# Antibody Fv designs against archaeal translation initiation factor 1A

Target sequence: MTTNFKKKKPKNFKKNKTFDPTQPIRLRLPRTGELLGVVDQRLGFGKTRVICSDKKIRVCRVPGKLRRSVSAYEGTFCIVKPWEVQSDEKGDVIYTYTRHQAALMQTKGYLKELES

Starting Fv, numbered sequentially along each chain (H: heavy, L: light; target residues carry no prefix): VH: QVQLTESGPGLVAPSQSLSITCTVSGFSLSDSQMHWVRQPPGKGLEWLVVIGSLESKKYNSALKSRLSISKDNSKSQVFLKMNSLQTDDTAMYYCARGYSLYYWGQGTTLTVSS VL: DIELTQSPATLSVTPGDSVSLSCRASQSVPKMFHWYQQKSHESPRLLIKYGSELNSGIPSRFSGSGSGTDFTLSINSVETEDFGMYFCQQSDDPPLTFGGGTKLEIK

Structure prediction before any mutation:
């Protein structure tokens, strides 16, 4: 009357991202066709104005899953994917950096086009 | 609701140092880009320096050797220091917020005179 | 440094006139270009940001146009509160620079 169900136990720590100062922080970098950006203003209805690394200003959608876990306040650094249509004016916010990640991005020199 | 208020010494002698403070309210300084801009009497506007949300700094190159900027996010204050003052540093000094400088303080007058 | 040249230096008009103020940059600035108003004894006030976007609270008689090196601020039907100084400003390449200003005055 014994089941094999008890022989394997999943590790409990995989959902909790604890900062480990002995591990380098892994940064999501823009891929081909993606841009770094900084939020200029929230516009409501899941939209935000973003100053992008190519010196263009885009009104970007924030996807529903990012809206729930992410605040795109003024000053938030992000990755933008421009739309295929109106690519100079429109895009999607596909990733947002925490303050700690953004500080590391700055230290590594990735934010030069968005700094001051 | 948003306020920027500059405060400084008003009158200083040549060769002394300027220290002025911008105190802000109604927004988070830690998320903001802050500038100093000056205007000599009867003249145009001259940008001095910016401090970003992550404390990156860019200076007007003509003045860089004499300027420093810092901030204290917990006190909501931005600080400008300028060394080796001369009479042509006499101006109204403004702090301003944003990538488009969409909020300005009222300014504080600095007079550099013997 | 990017030099901004404003013209004319002074523009004298009667209330109700429509006017255009010009600003030319010494090199191309994409969209990092702004217009400010400054009335006597006041701080500058942002009118137009990013070339053509009206700032919150600014009357719709103000508009901005242009890109690259040539930018225009337009005021449709000037009102008495519009008299004062107007400055252009670029934020594309540090140091950030302002134009020398255009004085809008009553004829």
């Amino acid at each position: 009357m014994t089941t094999n169900f008890k022989k394997k136990k999943p590790k409990n720590f995989k959902k909790n991202k604890t900062f480990d100062p002995t591990q380098p922080i892994r940064l999501r970098l823009p891929r081909t066709g993606e841009l770094l950006g900084v939020v200029d203003q929230r516009l409501g209805f899941g939209k935000t104005r973003v100053i992008c690394s190519d010196k263009k200003i885009r009104v970007c959608r924030v996807p529903g899953k990012l809206r729930r876990s992410v605040s795109a306040y003024e000053g938030t650094f992000c990755i933008v994917k421009p739309w295929e249509v109106q690519s100079d004016e429109k895009g999607d916010v596909i990733y947002t950096y925490t303050r700690h990640q953004a500080a590391l991005m700055q230290t590594k020199g990735y934010l030069k086009e968005l700094e001051s | 609701q948003v306020q920027l208020t500059e405060s400084g010494p008003g009158l200083v002698a040549p060769s002394q140092s300027l220290s002025i403070t911008c105190t802000v309210s109604g927004f988070s300084l830690s998320d903001s880009q802050m500038h100093w801009v000056r205007q000599p009497p009867g003249k145009g506007l001259e940008w001095l320096v910016v401090i970003g949300s992550l404390e990156s700094k860019k200076y007007n190159s003509a003045l860089k050797s004499r300027l420093s900027i810092s901030k204290d996010n917990s006190k909501s204050q931005v600080f400008l220091k300028m060394n080796s003052l001369q009479t042509d540093d006499t101006a109204m000094y403004y702090c301003a917020r944003g990538y488009s400088l969409y909020y300005w303080g009222q300014g504080t007058t600095l007079t550099v005179s013997s | 440094d990017i030099e901004l040249t404003q013209s004319p230096a002074t523009l004298s008009v009667t209330p109700g006139d429509s006017v255009s103020l010009s600003c030319r940059a010494s090199q191309s600035v994409p969209k990092m270009f702004h217009w400010y108003q400054q009335k006597s004894h006041e701080s500058p006030r942002l009118l137009i940001k990013y070339g053509s976007e009206l700032n919150s609270g600014i009357p719709s008689r103000f508009s901005g146009s242009g890109s690259g090196t040539d930018f225009t601020l337009s005021i449709n039907s000037v009102e008495t509160e519009d008299f004062g100084m107007y400055f252009c400003q670029q934020s594309d390449d540090p140091p950030l620079t302002f134009g020398g200003g255009t004085k809008l005055e009553i004829k």

All structures and binding effects described here were computed, and none should be taken as a laboratory measurement.

## Design 1

H:p.Tyr102Phe + L:p.Tyr50Leu was predicted to bind worse than the starting Fv, which remained the incumbent. H:Tyr102 in CDR-H3 had hydrogen-bonded to Glu74, and L:Tyr50 in CDR-L2 to Asp40. Leucine still lay against Arg49 and Ile57, but neither replacement had a hydroxyl to offer these acids. That loss probably outweighed new CDR-H2 bonds to Glu115.

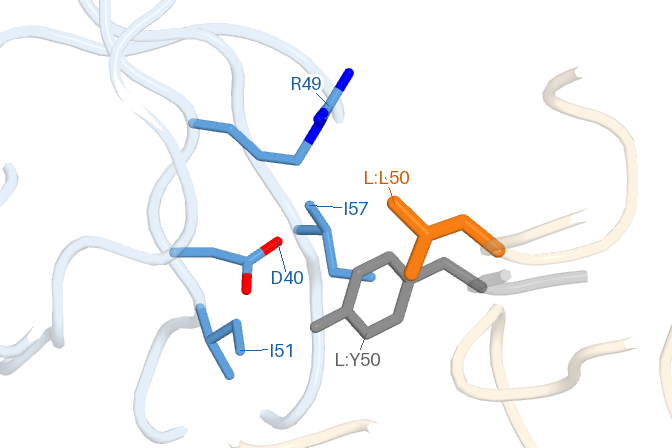
L:p.Tyr50Leu beside Asp40, Arg49, Ile51 and Ile57, with the old side chain gray, the new one orange and target residues blue. Each close-up shows one of several predicted models, with close polar atoms joined by dashes; a bond that most other predictions lack is treated as absent in the text.

## Design 2

With H:p.Ser53Asp + H:p.Glu55Trp + L:p.Pro30Thr, the Fv was far less likely to bind, by the model. The two CDR-H2 residues had only grazed the target, and L:Pro30 in CDR-L1 had made no stable contact. The variant could not be placed reliably, and those sparse contacts did not explain why.

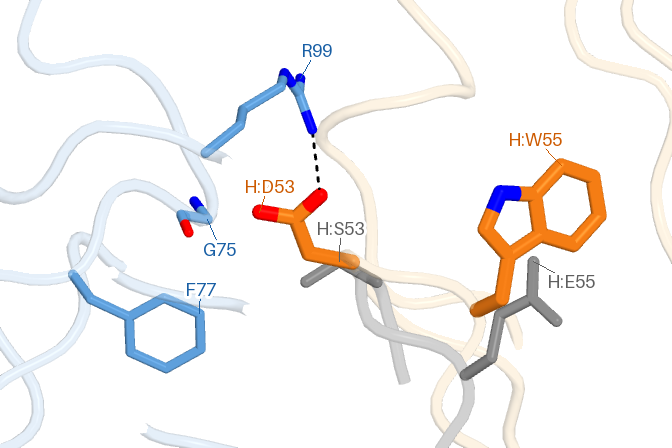
H:p.Ser53Asp + H:p.Glu55Trp with Gly75, Phe77 and Arg99.

## Design 3

H:p.Ser56Leu + H:p.Tyr102Asn + L:p.Tyr50Asp was expected to be a much weaker binder. No dependable binding mode emerged. Both hydrogen-bonding tyrosines were gone, and an aspartate near Asp40 could have been repelled. Leucine may also have been too bulky where H:Ser56 in CDR-H2 had rested against Glu115.

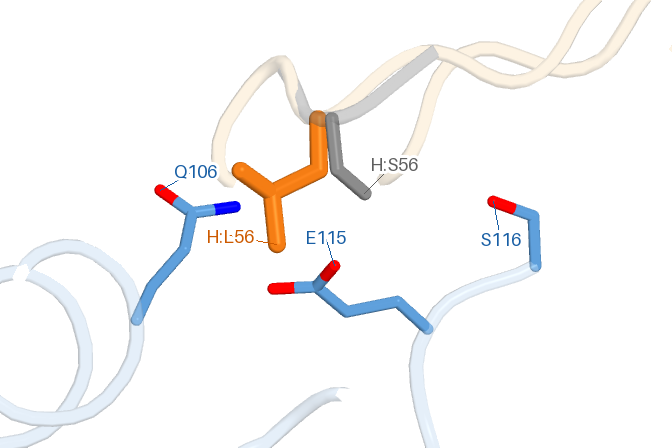
H:p.Ser56Leu overlaid on the earlier design's pose, with Gln106, Glu115 and Ser116.

## Design 4

H:p.Ser30Glu + H:p.Asp31Asn + H:p.Tyr99His was predicted to strengthen binding and became the incumbent. In CDR-H1, the salt bridge to the target's helical Arg99 moved from H:Asp31 to H:Glu30, which also lay along the arginine. The earlier serine had offered only a backbone hydrogen bond. H:Ser53 and H:Leu54 gained contacts with Arg99 too, while H:His99 in CDR-H3 kept the tyrosine's contacts with Val38 and Ile51. A closer fit around Arg99 was a plausible cause, although no substitution was tested alone.

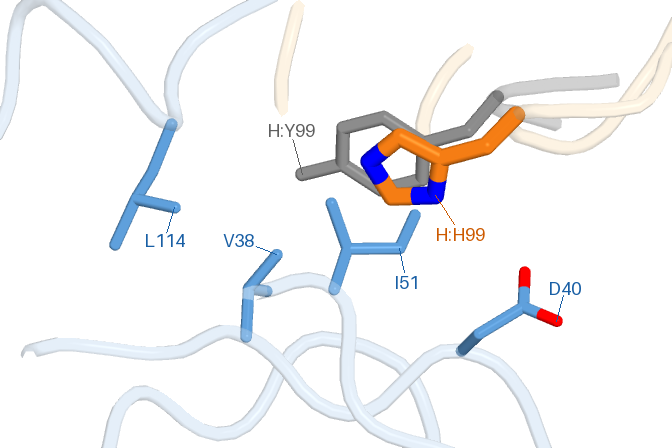
H:p.Tyr99His with Val38, Asp40, Ile51 and Leu114.

## Design 5

H:p.Leu54His + H:p.Gly98Phe + L:p.Asp92Glu was predicted to bind far worse than design 4. Its position on the target was uncertain. H:Leu54 in CDR-H2 had nestled among Phe77, Arg99, Ala102 and Gln106, a patch probably less suited to polar histidine. Phenylalanine may have crowded CDR-H3 near Glu74, and glutamate lengthened the CDR-L3 side chain that had paired with Lys55.

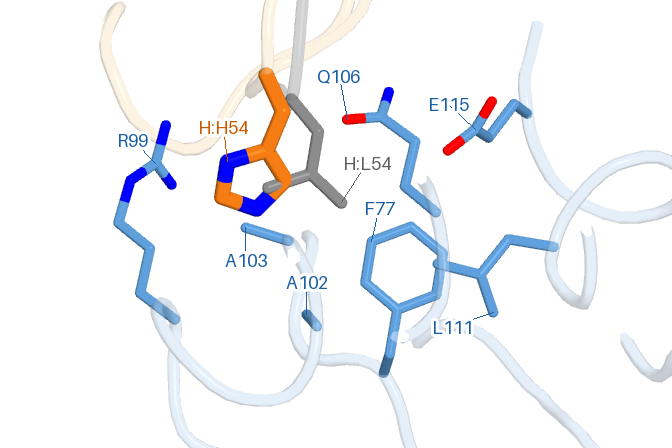
H:p.Leu54His overlaid on the earlier design's pose, with Phe77, Arg99, Ala102, Ala103, Gln106, Leu111 and Glu115.

## Design 6

By the model, H:p.Lys58Pro + H:p.Tyr102Thr was much less likely to bind. H:Lys58 in CDR-H2 had lain against Ser116, and H:Tyr102 had bonded to Glu74; neither replacement held a contact. Threonine was presumably too short for its hydroxyl to reach, and proline may have distorted the backbone.

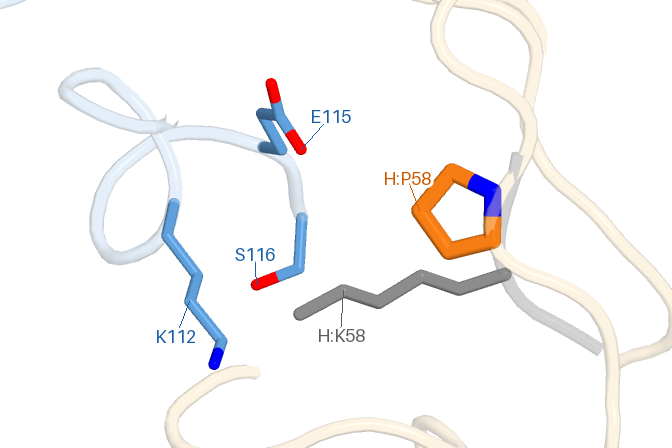
H:p.Lys58Pro with Lys112, Glu115 and Ser116.

## Design 7

H:p.Glu30Asp + L:p.Tyr50His was predicted to weaken binding greatly. H:Asp30 kept the Arg99 salt bridge and L:His50 the Asp40 hydrogen bond. However, H:Ser53 and H:Leu54 lost Arg99, and H:Tyr102 switched from Glu74 to Asp40. The smaller side chains may have kept their partners at the price of shifting the surrounding interface.

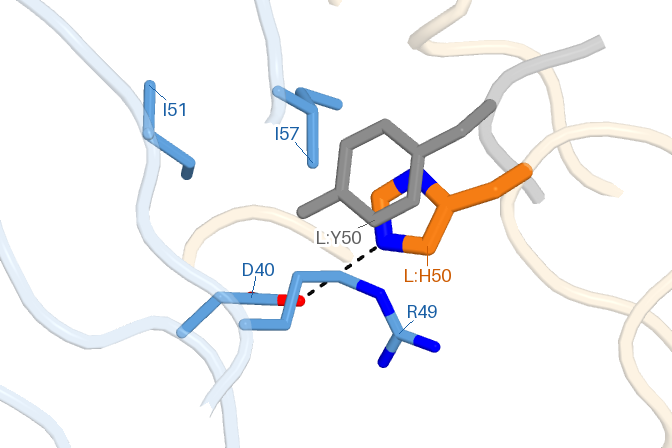
L:p.Tyr50His with Asp40, Arg49, Ile51 and Ile57.

## Design 8

L:p.Pro30Asn + L:p.Pro94Arg was expected to be a stronger binder and replaced design 4 as the incumbent. In CDR-L3, proline had only brushed Ser116, the last residue of the target sequence, whereas arginine could donate a hydrogen bond to its backbone. H:Ser56 also bonded to Ser116, though H:Lys58 lost touch with it. In CDR-L1, L:Asn30 came lightly against Lys55 and L:Met32 settled onto it. Either region could have supplied the gain.

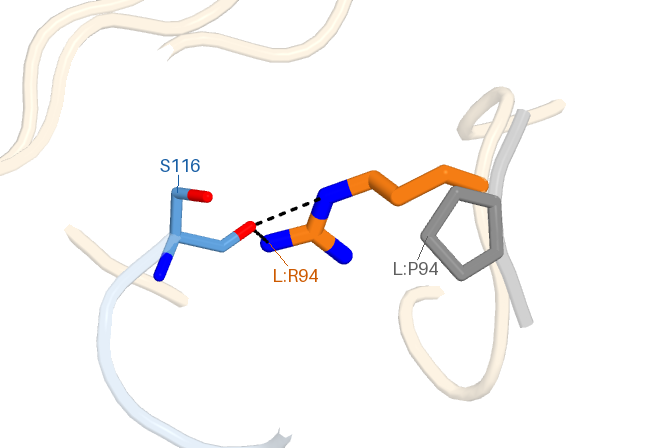
L:p.Pro94Arg with Ser116.

## Design 9

H:p.Ser32Tyr + H:p.Glu55Gly + L:p.Arg94Lys was predicted to bind about as well as design 8, which stayed the incumbent. Lysine preserved the bond to the Ser116 backbone, suggesting that either long, basic side chain could serve. H:Tyr32 in CDR-H1 bonded to Glu74, which serine had hardly reached. H:Gly55 and its neighbors gained backbone bonds to Glu115, perhaps offset by the loss of those to Arg99 and Gln106.

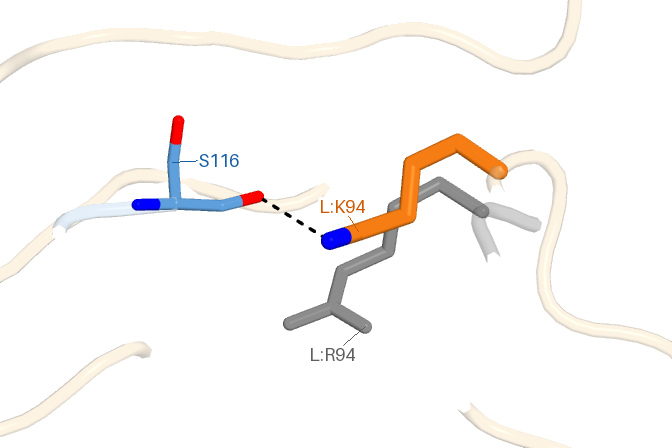
L:p.Arg94Lys with Ser116.

## Design 10

A much weaker binder was expected from H:p.Gly98Asp + L:p.Arg94Ala. Aspartate put a negative charge beside Glu74, where glycine had been neutral. Alanine could not reproduce the bond to Ser116, and H:Ser56 lost its hold on Glu115 and Ser116. Both repulsion and a looser grip on the target's tail may have contributed.

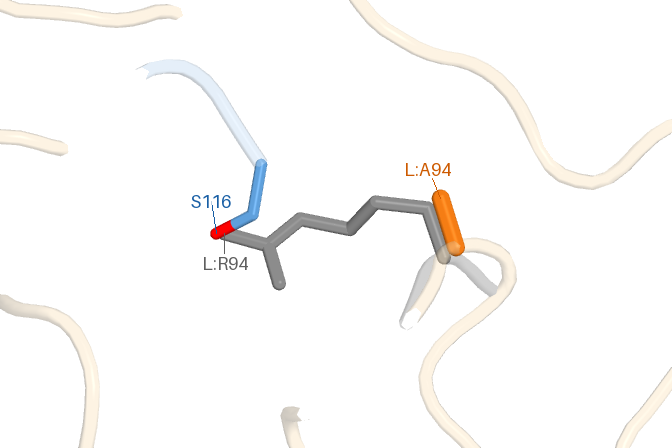
L:p.Arg94Ala with Ser116.

## Design 11

H:p.Gly52Glu + H:p.Tyr102His was predicted to weaken binding. H:Gly52 in CDR-H2 had just skimmed the tail. Glutamate pressed against Glu115, probably an unfavorable meeting of acids, and H:Ser56 lost its bond to Ser116. Histidine, shorter than tyrosine, failed to keep the Glu74 hydrogen bond.

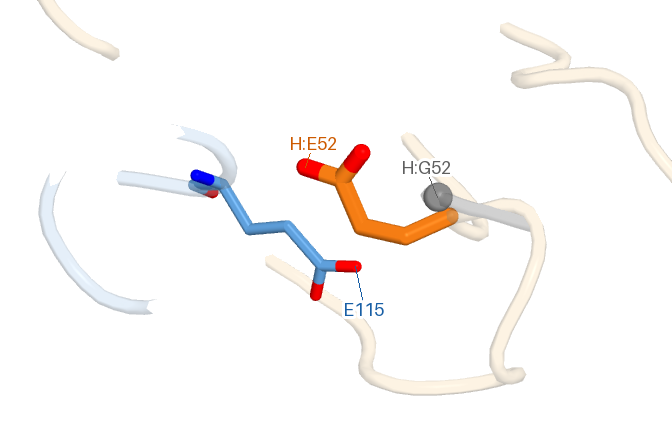
H:p.Gly52Glu with Glu115.

## Design 12

The model made H:p.Leu54Asn + L:p.Asn30Arg far less likely to bind. It found no reliable placement. As in design 5, a polar residue had replaced the leucine against Phe77 and Ala102, consistent with a need for hydrophobic contact there. Arginine near Lys55 could also have been repelled, so the leucine's role was not isolated.

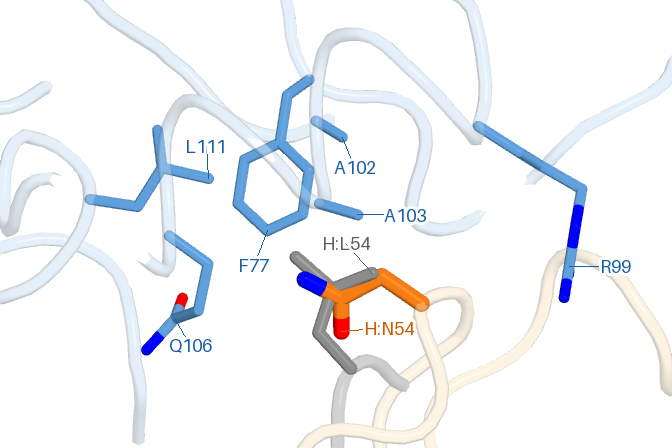
H:p.Leu54Asn with Phe77, Arg99, Ala102, Ala103, Gln106 and Leu111.

## Design 13

H:p.Arg97Lys + L:p.Tyr50Arg + L:p.Asp92Glu was predicted to bind worse. H:Lys97 in CDR-H3 retained the salt bridge to Glu74. L:Arg50 formed one with Asp40 but brought positive charge close to Arg49, a conflict that neutral tyrosine had avoided. L:Glu92 still touched Lys55, yet lacked the aspartate's salt bridge and backbone bond, suggesting that charge alone was not enough.

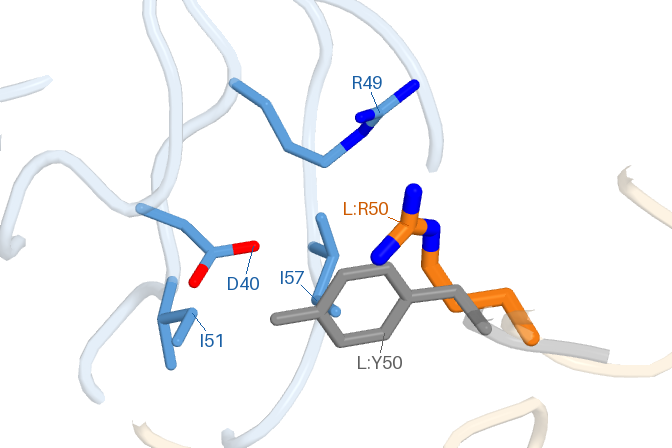
L:p.Tyr50Arg with Asp40, Arg49, Ile51 and Ile57.

## Design 14

H:p.Ser56Gly + L:p.Glu53Val was more likely to bind, by the model, and took over from design 8 as the incumbent. Glycine exchanged the serine's side-chain bonds to Glu115 and Ser116 for a backbone bond to Glu115. H:Gln33 and H:Ser53 also bonded to Glu115, while H:Leu54 lost its bond to Gln106. Removing the side chain may have let the tail settle against CDR-H2. In CDR-L2, valine rested against Arg49 in place of the glutamate's salt bridge, so that ion pair appeared dispensable in this combination.

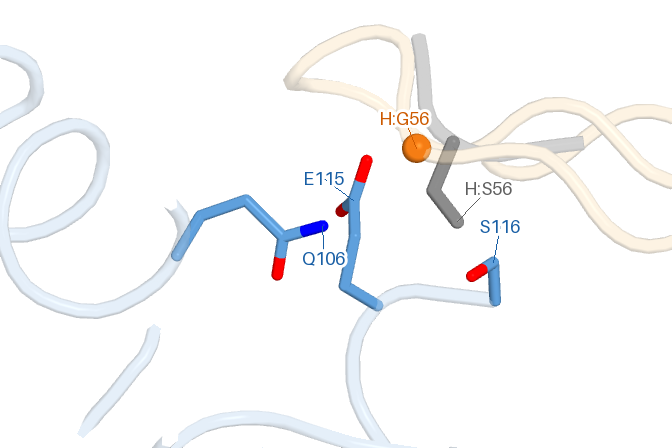
H:p.Ser56Gly with Gln106, Glu115 and Ser116.

## Design 15

H:p.Gln33Pro + H:p.Lys58Arg was expected to be a weaker binder than design 14. Proline in CDR-H1 could not supply the glutamine's hydrogen bond to the Glu115 backbone, and H:Ser53 and H:Leu54 lost their bonds to that residue too. Arginine made only glancing contact with Ser116, where lysine had fitted closely. The cost probably came from loosening the tail.

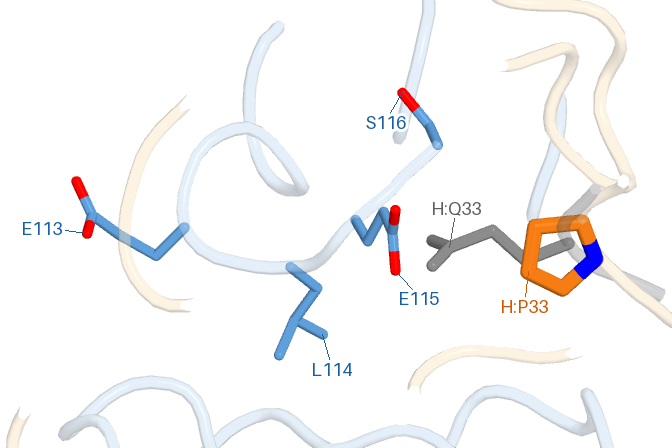
H:p.Gln33Pro with Glu113, Leu114, Glu115 and Ser116.

## Design 16

H:p.Ser32Tyr + H:p.Gln33Pro left predicted binding about unchanged, and the incumbent stood. H:Tyr32 gained a hydrogen bond to Glu74, but H:Tyr102 lost its own, an exchange of donors. Proline again gave up the Glu115 bond, although the CDR-H2 backbone bonds survived this time. Proline was therefore tolerable in this context and could not alone be blamed for design 15.

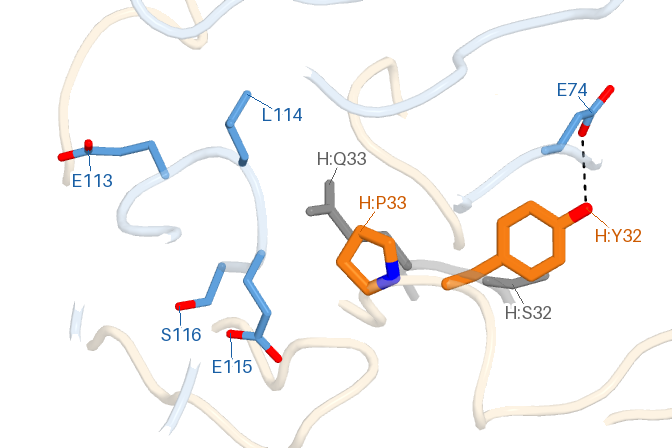
H:p.Ser32Tyr + H:p.Gln33Pro with Glu74, Glu113, Leu114, Glu115 and Ser116.

## What the predictions favored

Design 14, carrying the substitutions of designs 4 and 8 along with its own, was the best overall. It was predicted to bind far better than the starting Fv, with a confidently modelled interface.

Final sequence: VH: QVQLTESGPGLVAPSQSLSITCTVSGFSLENSQMHWVRQPPGKGLEWLVVIGSLEGKKYNSALKSRLSISKDNSKSQVFLKMNSLQTDDTAMYYCARGHSLYYWGQGTTLTVSS VL: DIELTQSPATLSVTPGDSVSLSCRASQSVNKMFHWYQQKSHESPRLLIKYGSVLNSGIPSRFSGSGSGTDFTLSINSVETEDFGMYFCQQSDDRPLTFGGGTKLEIK

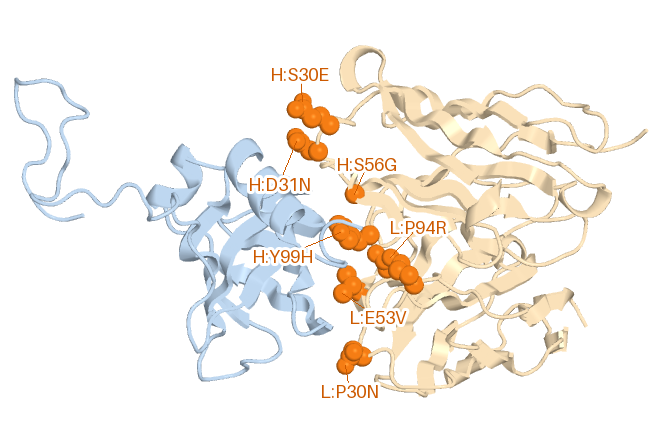
The whole final complex, with the target pale blue, the binder pale orange and side chains that differ from the start as orange spheres.

Because substitutions always came in groups, the preferences at individual positions were inferred. Around the target's helix, the predictions favored a long acid, H:Glu30, for Arg99 and a hydrophobic side chain, H:Leu54, against Phe77, Ala102 and Ala103. Glu74 was served by a basic residue at H:97 and a tyrosine hydroxyl, supplied by H:Tyr102.

On the strands, L:Tyr50 suited the mixed surface by bonding to Asp40 while covering Arg49, Ile51 and Ile57. H:His99 lay over Val38 and Ile51, L:Val53 met Arg49, and the short acid L:Asp92 paired with Lys55. At the Glu115–Ser116 tail, the predictions favored small CDR-H2 residues with accessible backbone, including H:Gly52 and H:Gly56, and arginine or lysine at L:94.

The changes to avoid, on these predictions, were acids at H:52 or H:98 beside the target's glutamates, polar replacements for H:Leu54, and the loss of L:Tyr50 or H:Tyr102.